A helical minibinder against an effector-associated domain from Caldilineaceae

The binder covered a mostly helical surface of its target, an effector-associated domain-containing protein from Caldilineaceae. On that surface, a patch of aromatic and aliphatic side chains lay among arginines and acidic residues.

Target sequence: MSNKRLANIPDGPNTRTTRPLAGRQFAALMDALCATFSFEEIRSLAREGLGIEPDDIAAGVNRRQYVFELLVWCERGAHMQEFVAAALAAKPDATELAALAEQLGFAGNAGTPG

Starting binder, 83 residues: MSRAEYIRALKRELKRLFNKYSRIDNRIERLERRLSAIENDGSRRAARERRRLLRQIARLDARLDEVTDQAAEAITKLLAAKA

Modelled complex:
């Protein structure tokens, strides 16, 4: 009756695409993106898929650091779903990335409204 | 400190956090390979080692979460400083 705040209790197992990824899940996504996309392709994904200038957010001179910084921003701003969807759209043949996205809950519900 | 110095310090912090993240990630990968190597070993010793490895992986995974949280705070501060 007096519980007006969203819980300081963990979100529970039913939290979907807005939940922060666990450390291993985050690392796996980072690895899959780096295995699938070149540095320039990552920048294009951010510009075209998210409508942002990625150089405003990420400063890493190597691809893995750049992706780390970009994904951290995506997670805090609830942009992960959009970014992963853009990545899958850009390389629909990327089987490893697609399988991971499905495991993490991004692919299953993201395409419903077409 | 000046705004430019603050921004530079945040970028250096992000690089340090990424390096820390990478070291922890590499250790988790090594532990996962060891876990995989004993996956089909049915002995009691292997079962104990699997539990030990899983505990180590869980602790390191929590540390990745901490590093990611620190990086997120640094990025938030960076964007605020540039506004």
């Amino acid at each position: 009756m007096s519980n007006k705040r969203l819980a300081n209790i963990p979100d529970g197992p039913n939290t979907r695409t807005t939940r922060p990824l666990a450390g291993r899940q985050f690392a796996a996504l980072m690895d899959a993106l780096c295995a699938t996309f070149s540095f320039e392709e990552i920048r294009s994904l951010a510009r075209e898929g998210l409508g942002i200038e990625p150089d405003d957010i990420a400063a890493g001179v190597n691809r893995r650091q750049y992706v780390f910084e970009l994904l951290v921003w995506c997670e805090r701003g609830a942009h992960m779903q959009e970014f992963v969807a853009a990545a899958l759209a850009a390389k629909p043949d990327a089987t490893e990335l697609a399988a991971l996205a499905e495991q993490l809950g991004f692919a299953g519900n993201a395409g419903t409204p077409g | 400190m000046s705004r430019a110095e603050y921004i530079r310090a945040l970028k250096r912090e992000l690089k340090r956090l990424f390096n820390k993240y990478s070291r922890i990630d590499n250790r988790i990968e090594r532990l996962e390979r060891r876990l995989s190597a004993i996956e089909n070993d049915g002995s009691r010793r292997a079962a104990r080692e699997r539990r030990r490895l899983l505990r180590q992986i869980a602790r390191l995974d929590a540390r990745l979460d901490e590093v990611t949280d620190q990086a997120a705070e640094a990025i938030t501060k960076l964007l605020a400083a540039k506004a």

From the binder's first helix, F18 rested against target R64, Q65 and F68, and Y21 against target F26, A27, M30 and F68. The second helix ran from target G23 and R24 past V72 and R76 to D56. All structures and outcomes described here were computed from a model, and none was verified by measurement.

The first trial, T76E, was a probable improvement on the starting design. The threonine, in the second helix, had lacked a steady partner, whereas the longer, negatively charged glutamate formed a salt bridge with target R76. That pairing likely explained the gain, and the mutation was carried forward.

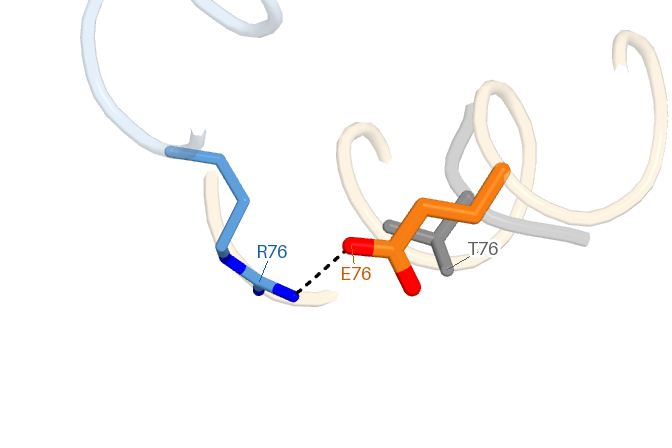
T76E is shown beside target R76, with the old side chain gray, the new one orange and the target's residues blue. Dashes in these pictures mark polar contacts in a single prediction; a bond that most other predictions lack is treated as absent in the text.

In the second trial, I28L/I75F/L79D was predicted to reduce binding sharply. Leucine 28 only grazed target R24, phenylalanine 75 exchanged target W73 for I57, and aspartate 79 gave up the leucine's contact with target I57. Replacing a nonpolar contact with a charge may have been costly, although no single mutation could be blamed.

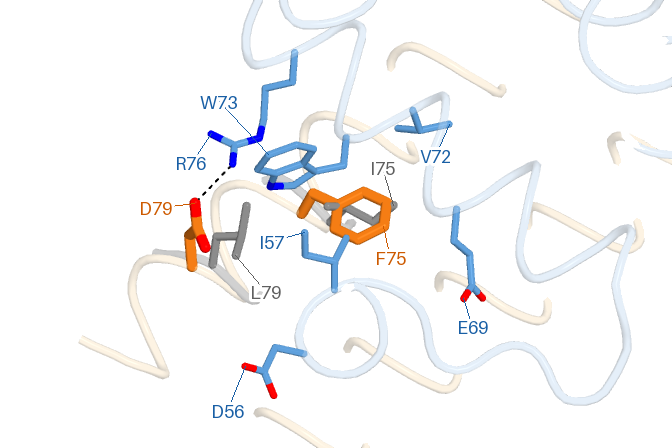
I75F and L79D are shown with target I57, E69, V72 and W73.

D61S/A71I/L79R seemed, in the model, to hurt binding badly. Binder D61 had accepted hydrogen bonds from the backbone of target G23 and R24, and the shorter serine held neither. Isoleucine 71 kept the alanine's partners, while arginine 79 lay against target D56 and I57. Carboxylates suit the exposed amides at the start of a helix, so losing D61 was one plausible cause.

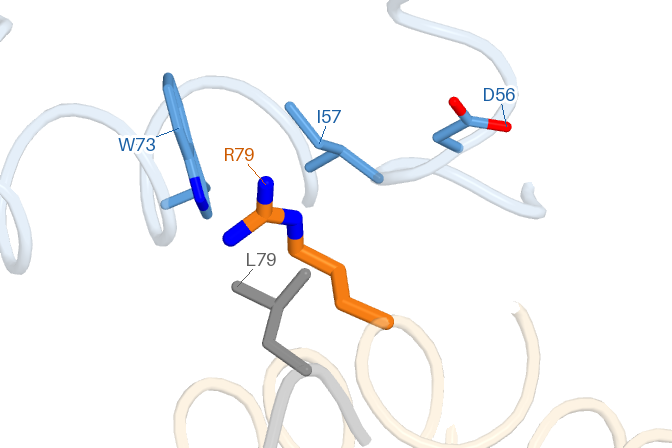
L79R is shown with target D56, I57 and W73.

Taken on its own, S22Y appeared to disfavor predicted binding strongly. The small serine in the first helix had hydrogen-bonded to target R64. Tyrosine merely leaned against that arginine, and the salt bridge from binder D25 to it also vanished, suggesting that the ring disrupted a closely fitted polar arrangement.

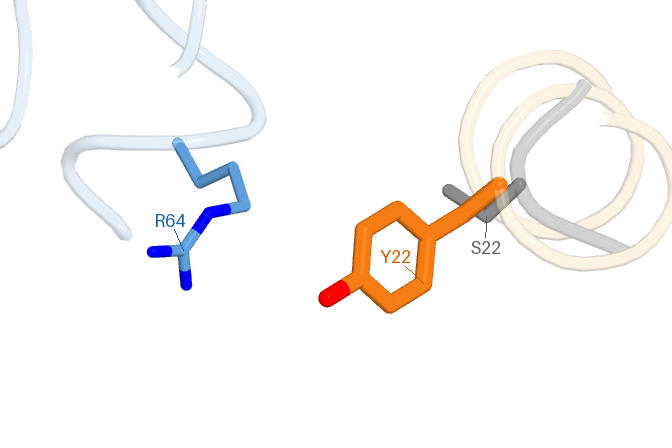
S22Y is shown beside target R64, with the old binder laid onto the new pose.

F18N/I28W/K82Y sent computed binding far below the running best. Asparagine 18 hydrogen-bonded to the backbone of target Q65 but lost the ring's contact with R64. Tryptophan 28 stayed on target R24, and tyrosine 82 settled against target D56. Binder D61 also let go of target G23, and the new contacts apparently could not repay these losses.

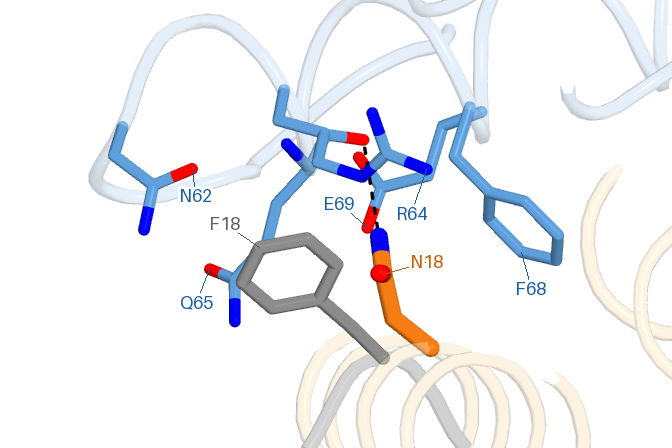
F18N is shown with target R64, Q65 and F68.

The sixth trial, Y21F/T68I/E73D, was a probable improvement. Phenylalanine 21 gave up the tyrosine's hydrogen bonds to the target backbone but kept its place against F26, A27, M30 and F68. Isoleucine 68 stayed on target F26 and traded F68 and V72 for R19. Aspartate 73 formed a salt bridge with target R76, which the glutamate had hardly reached, and binder D61 and D65 both paired with target R16. Nonpolar fit and charge pairing may each have contributed, and all three mutations entered the running best.

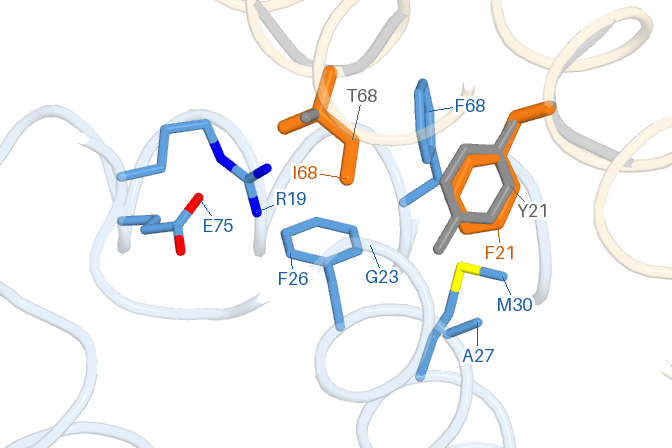
Y21F and T68I are shown with target R19, F26, A27, M30 and F68, with the old binder laid onto the new pose.

In this binder, F18W did not appreciably alter predicted binding and was not kept. The larger ring retained target R64, Q65 and F68 and reached M30, while binder S22 lost its hydrogen bond to target R64. The site seemed to accept another aromatic, with gain and loss perhaps cancelling.

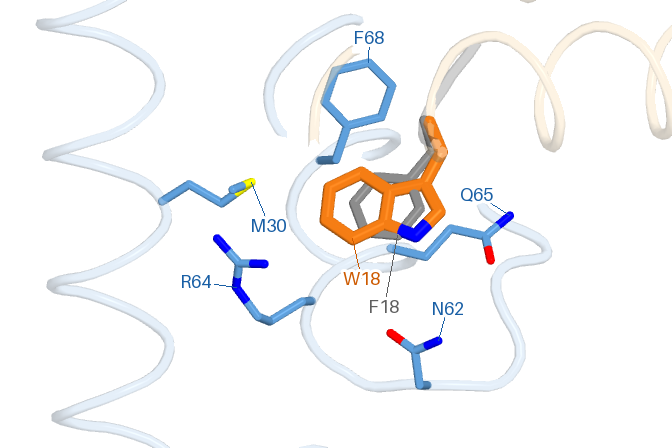
F18W is shown with target M30, R64, Q65 and F68.

L78F seemed not to matter for modelled binding. Near the end of the second helix, the leucine had only brushed target I57, and phenylalanine made similarly faint contact with target D56, I57 and A59. The added bulk found no firm seat, and leucine stayed.

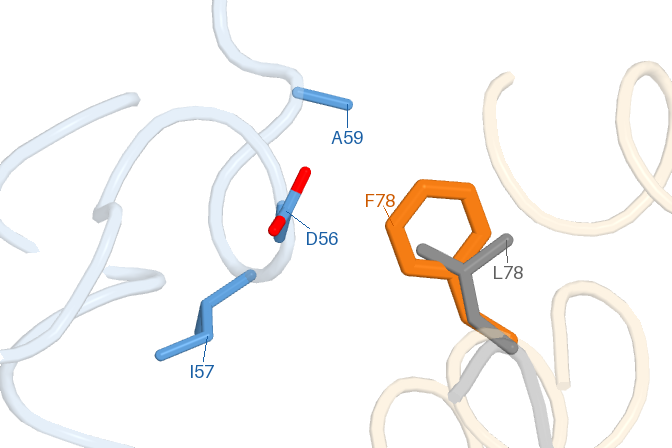
L78F is shown with target D56, I57 and A59.

Taken together, F18K/L64K/I68G appeared to disfavor binding heavily in the prediction. Lysine 18 put a positive charge near target R64, lysine 64 replaced packing against target G23 and R24 with a hydrogen bond to the G23 backbone, and glycine 68 abandoned target R19 and F26. The binder shifted, and its F21 lost target A27 and M30. Repulsion and lost nonpolar surface probably acted together.

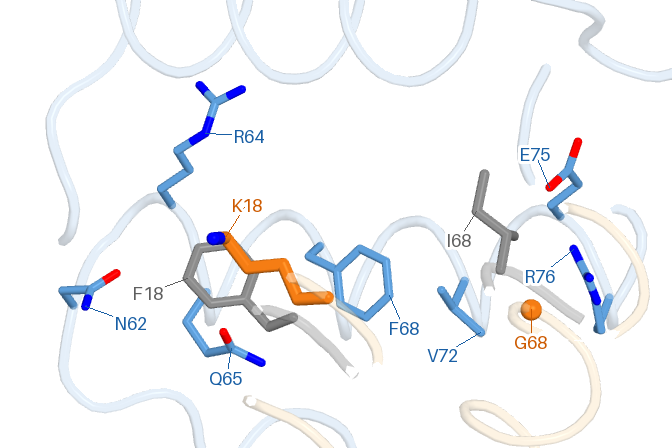
F18K and I68G are shown with target R64, Q65, F68, V72 and R76.

With K15R/F18I/A72L, predicted binding was far lower than for the running best. Position 15 remained marginal, isoleucine 18 touched target E69 in place of R64, and leucine 72 spread from target R76 onto R19, V72 and E75. Binder D61 lost its hydrogen bond to target G23. The missing ring or crowding at position 72 could have been responsible.

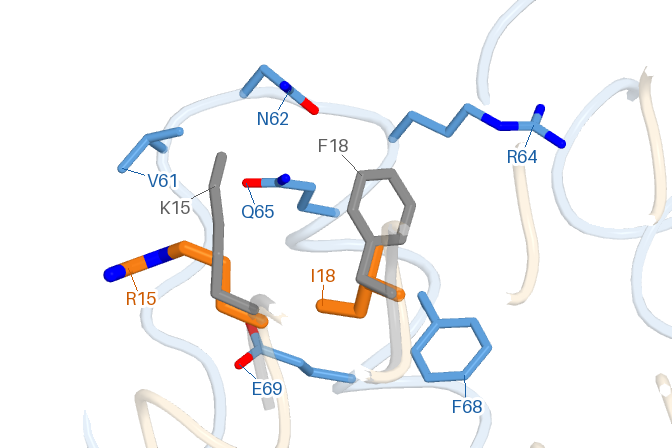
F18I and K15R are shown with target V61, R64, Q65, F68 and E69.

I75A was a probable wash. The isoleucine in the second helix had lain against target E69, V72 and W73, whereas alanine scarcely reached V72. The contacts did not explain why so much packing was dispensable. The running best kept its isoleucine.

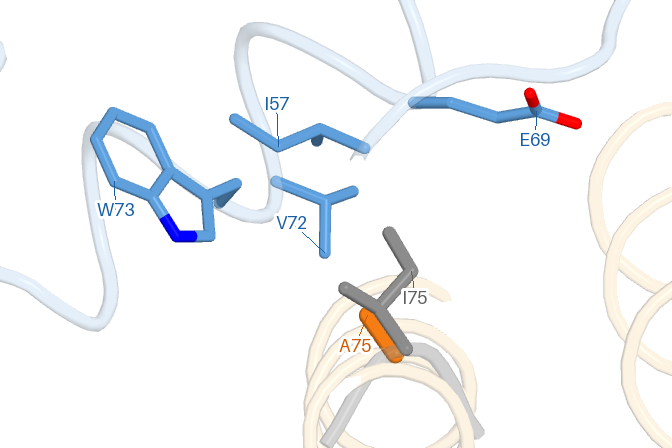
I75A is shown with target E69, V72 and W73.

In the twelfth trial, F18Q was predicted to reduce binding. Glutamine still touched target Q65 and F68 but no longer R64, which also lost its hydrogen bond from binder S22. The salt bridges to target R16 disappeared as well. Set beside the tolerated tryptophan, this single mutation suggested that the site preferred a broad aromatic face.

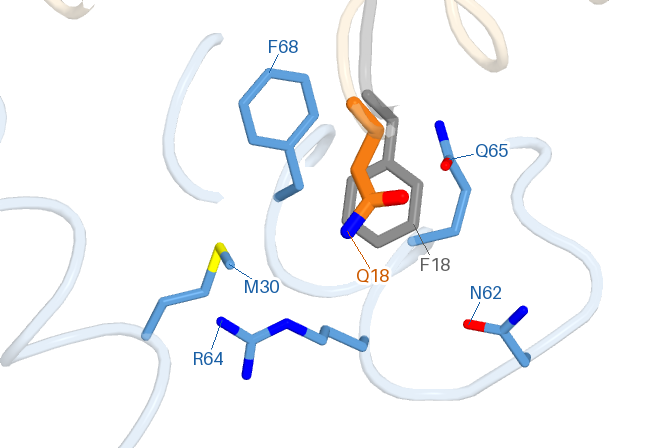
F18Q is shown with target R64, Q65 and F68.

D65I/L79F/K82E seemed to make little difference to computed binding and was set aside. Isoleucine 65 rested on target A22, giving up salt bridges to R16 and R19 and a hydrogen bond to G23. Phenylalanine 79 moved from target I57 to D56, while glutamate 82 lost the lysine's bond to that aspartate's backbone. These polar links may have been worth little, as is common where water competes for them.

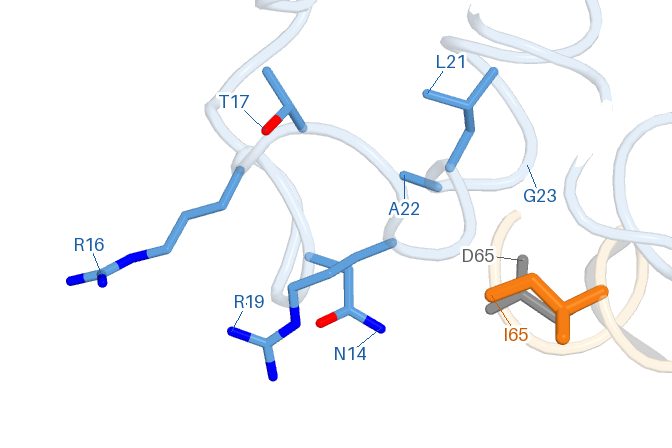
D65I is shown with target R16, T17, R19, A22 and G23.

As a group, F21K/I68T/E76Y appeared to disfavor modelled binding. Lysine 21 lost target A27 and brought a charge among F26, M30 and F68. Threonine 68 touched target V72 instead of R19 and F26, and tyrosine 76 lay against target W73 and R76 without the salt bridge. Each change was a plausible cost, but the trial did not separate them.

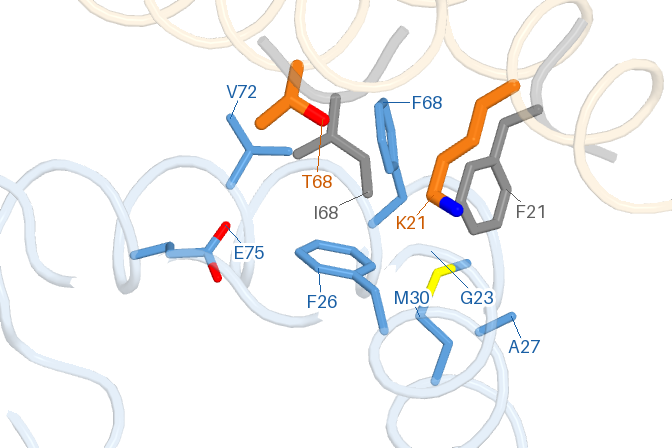
F21K and I68T are shown with target F26, A27, M30, F68 and V72.

E29T left predicted binding level with the running best and was not adopted. The glutamate in the first helix had paired with target R5 but also sat near the like charge of target D31. Threonine hydrogen-bonded to the same arginine, so an attraction and a repulsion may have been removed together.

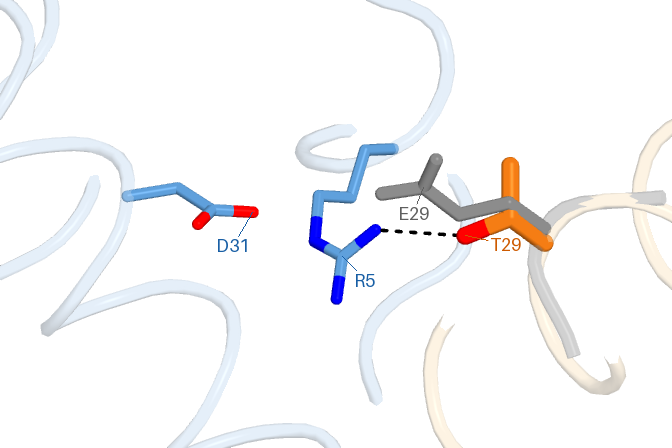
E29T is shown with target R5 and D31.

D65I/I68K/K77E was another probable wash and was not carried forward. Isoleucine 65 again surrendered the aspartate's polar links, and position 77 had no steady partner before or after. Lysine 68 kept contact with target F26 while bonding to the backbone of target L21 and pairing with E75. Its long hydrocarbon stem may have stood in for isoleucine while its charged tip found partners.

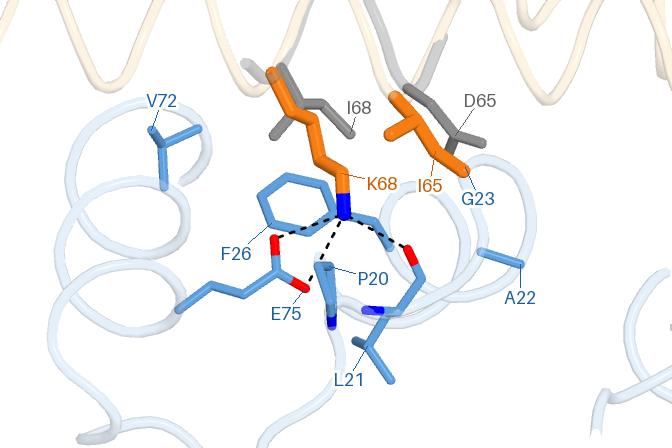
I68K and D65I are shown with target L21, A22, G23, F26 and E75.

In this binder, F21I was predicted to reduce binding. Phenylalanine had spanned target F26, A27, M30 and F68, but the shorter, branched isoleucine reached only F68. Nonpolar character alone was apparently insufficient without the reach of a ring.

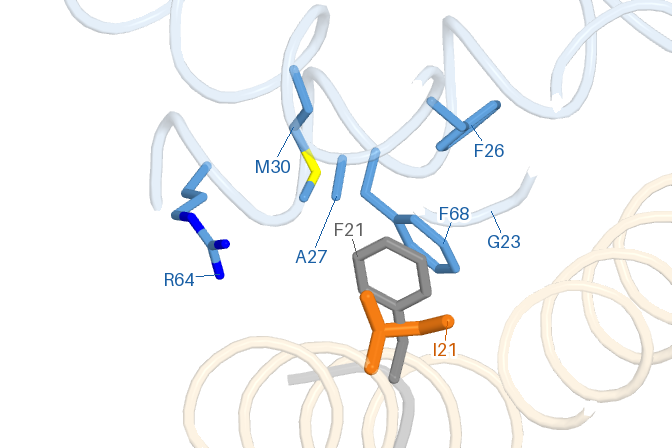
F21I is shown with target F26, A27, M30 and F68.

The best design overall came from the sixth trial and carried Y21F/T68I/E73D/T76E. It was predicted to bind far better than the starting design, and its interface was modelled with confidence.

Final binder: MSRAEYIRALKRELKRLFNKFSRIDNRIERLERRLSAIENDGSRRAARERRRLLRQIARLDARLDEVIDQAADAIEKLLAAKA

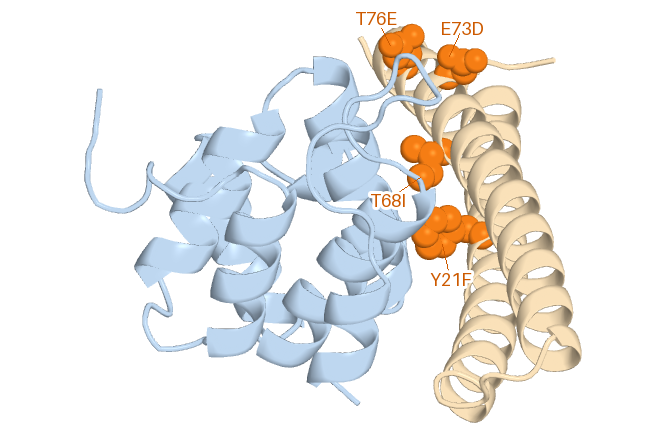
The whole final complex is shown with the target pale blue, the binder pale orange and the side chains that differ from the start as orange spheres.

Against this target, the predictions favored aromatic rings at binder positions 18 and 21: phenylalanine or tryptophan against target R64, Q65 and F68, and phenylalanine across target F26, A27, M30 and F68. Beside them, they favored a small hydrogen-bonding residue at position 22. On the second helix, they favored an acid at position 76 facing target R76. Aspartates at 61 and 73, and a side chain at 68 able to reach target F26, also belonged to the preferred pattern, although that evidence came only from combined mutations.

Binder positions 29, 65, 75 and 78 each tolerated a substitution, even where contacts were lost. The changes to avoid, by these predictions, were removing the ring at 18 or 21 and placing a bulky residue at 22. Less certainly, they also included a charge at 79, glycine at 68 and loss of the aspartate that held the backbone of target G23 and R24.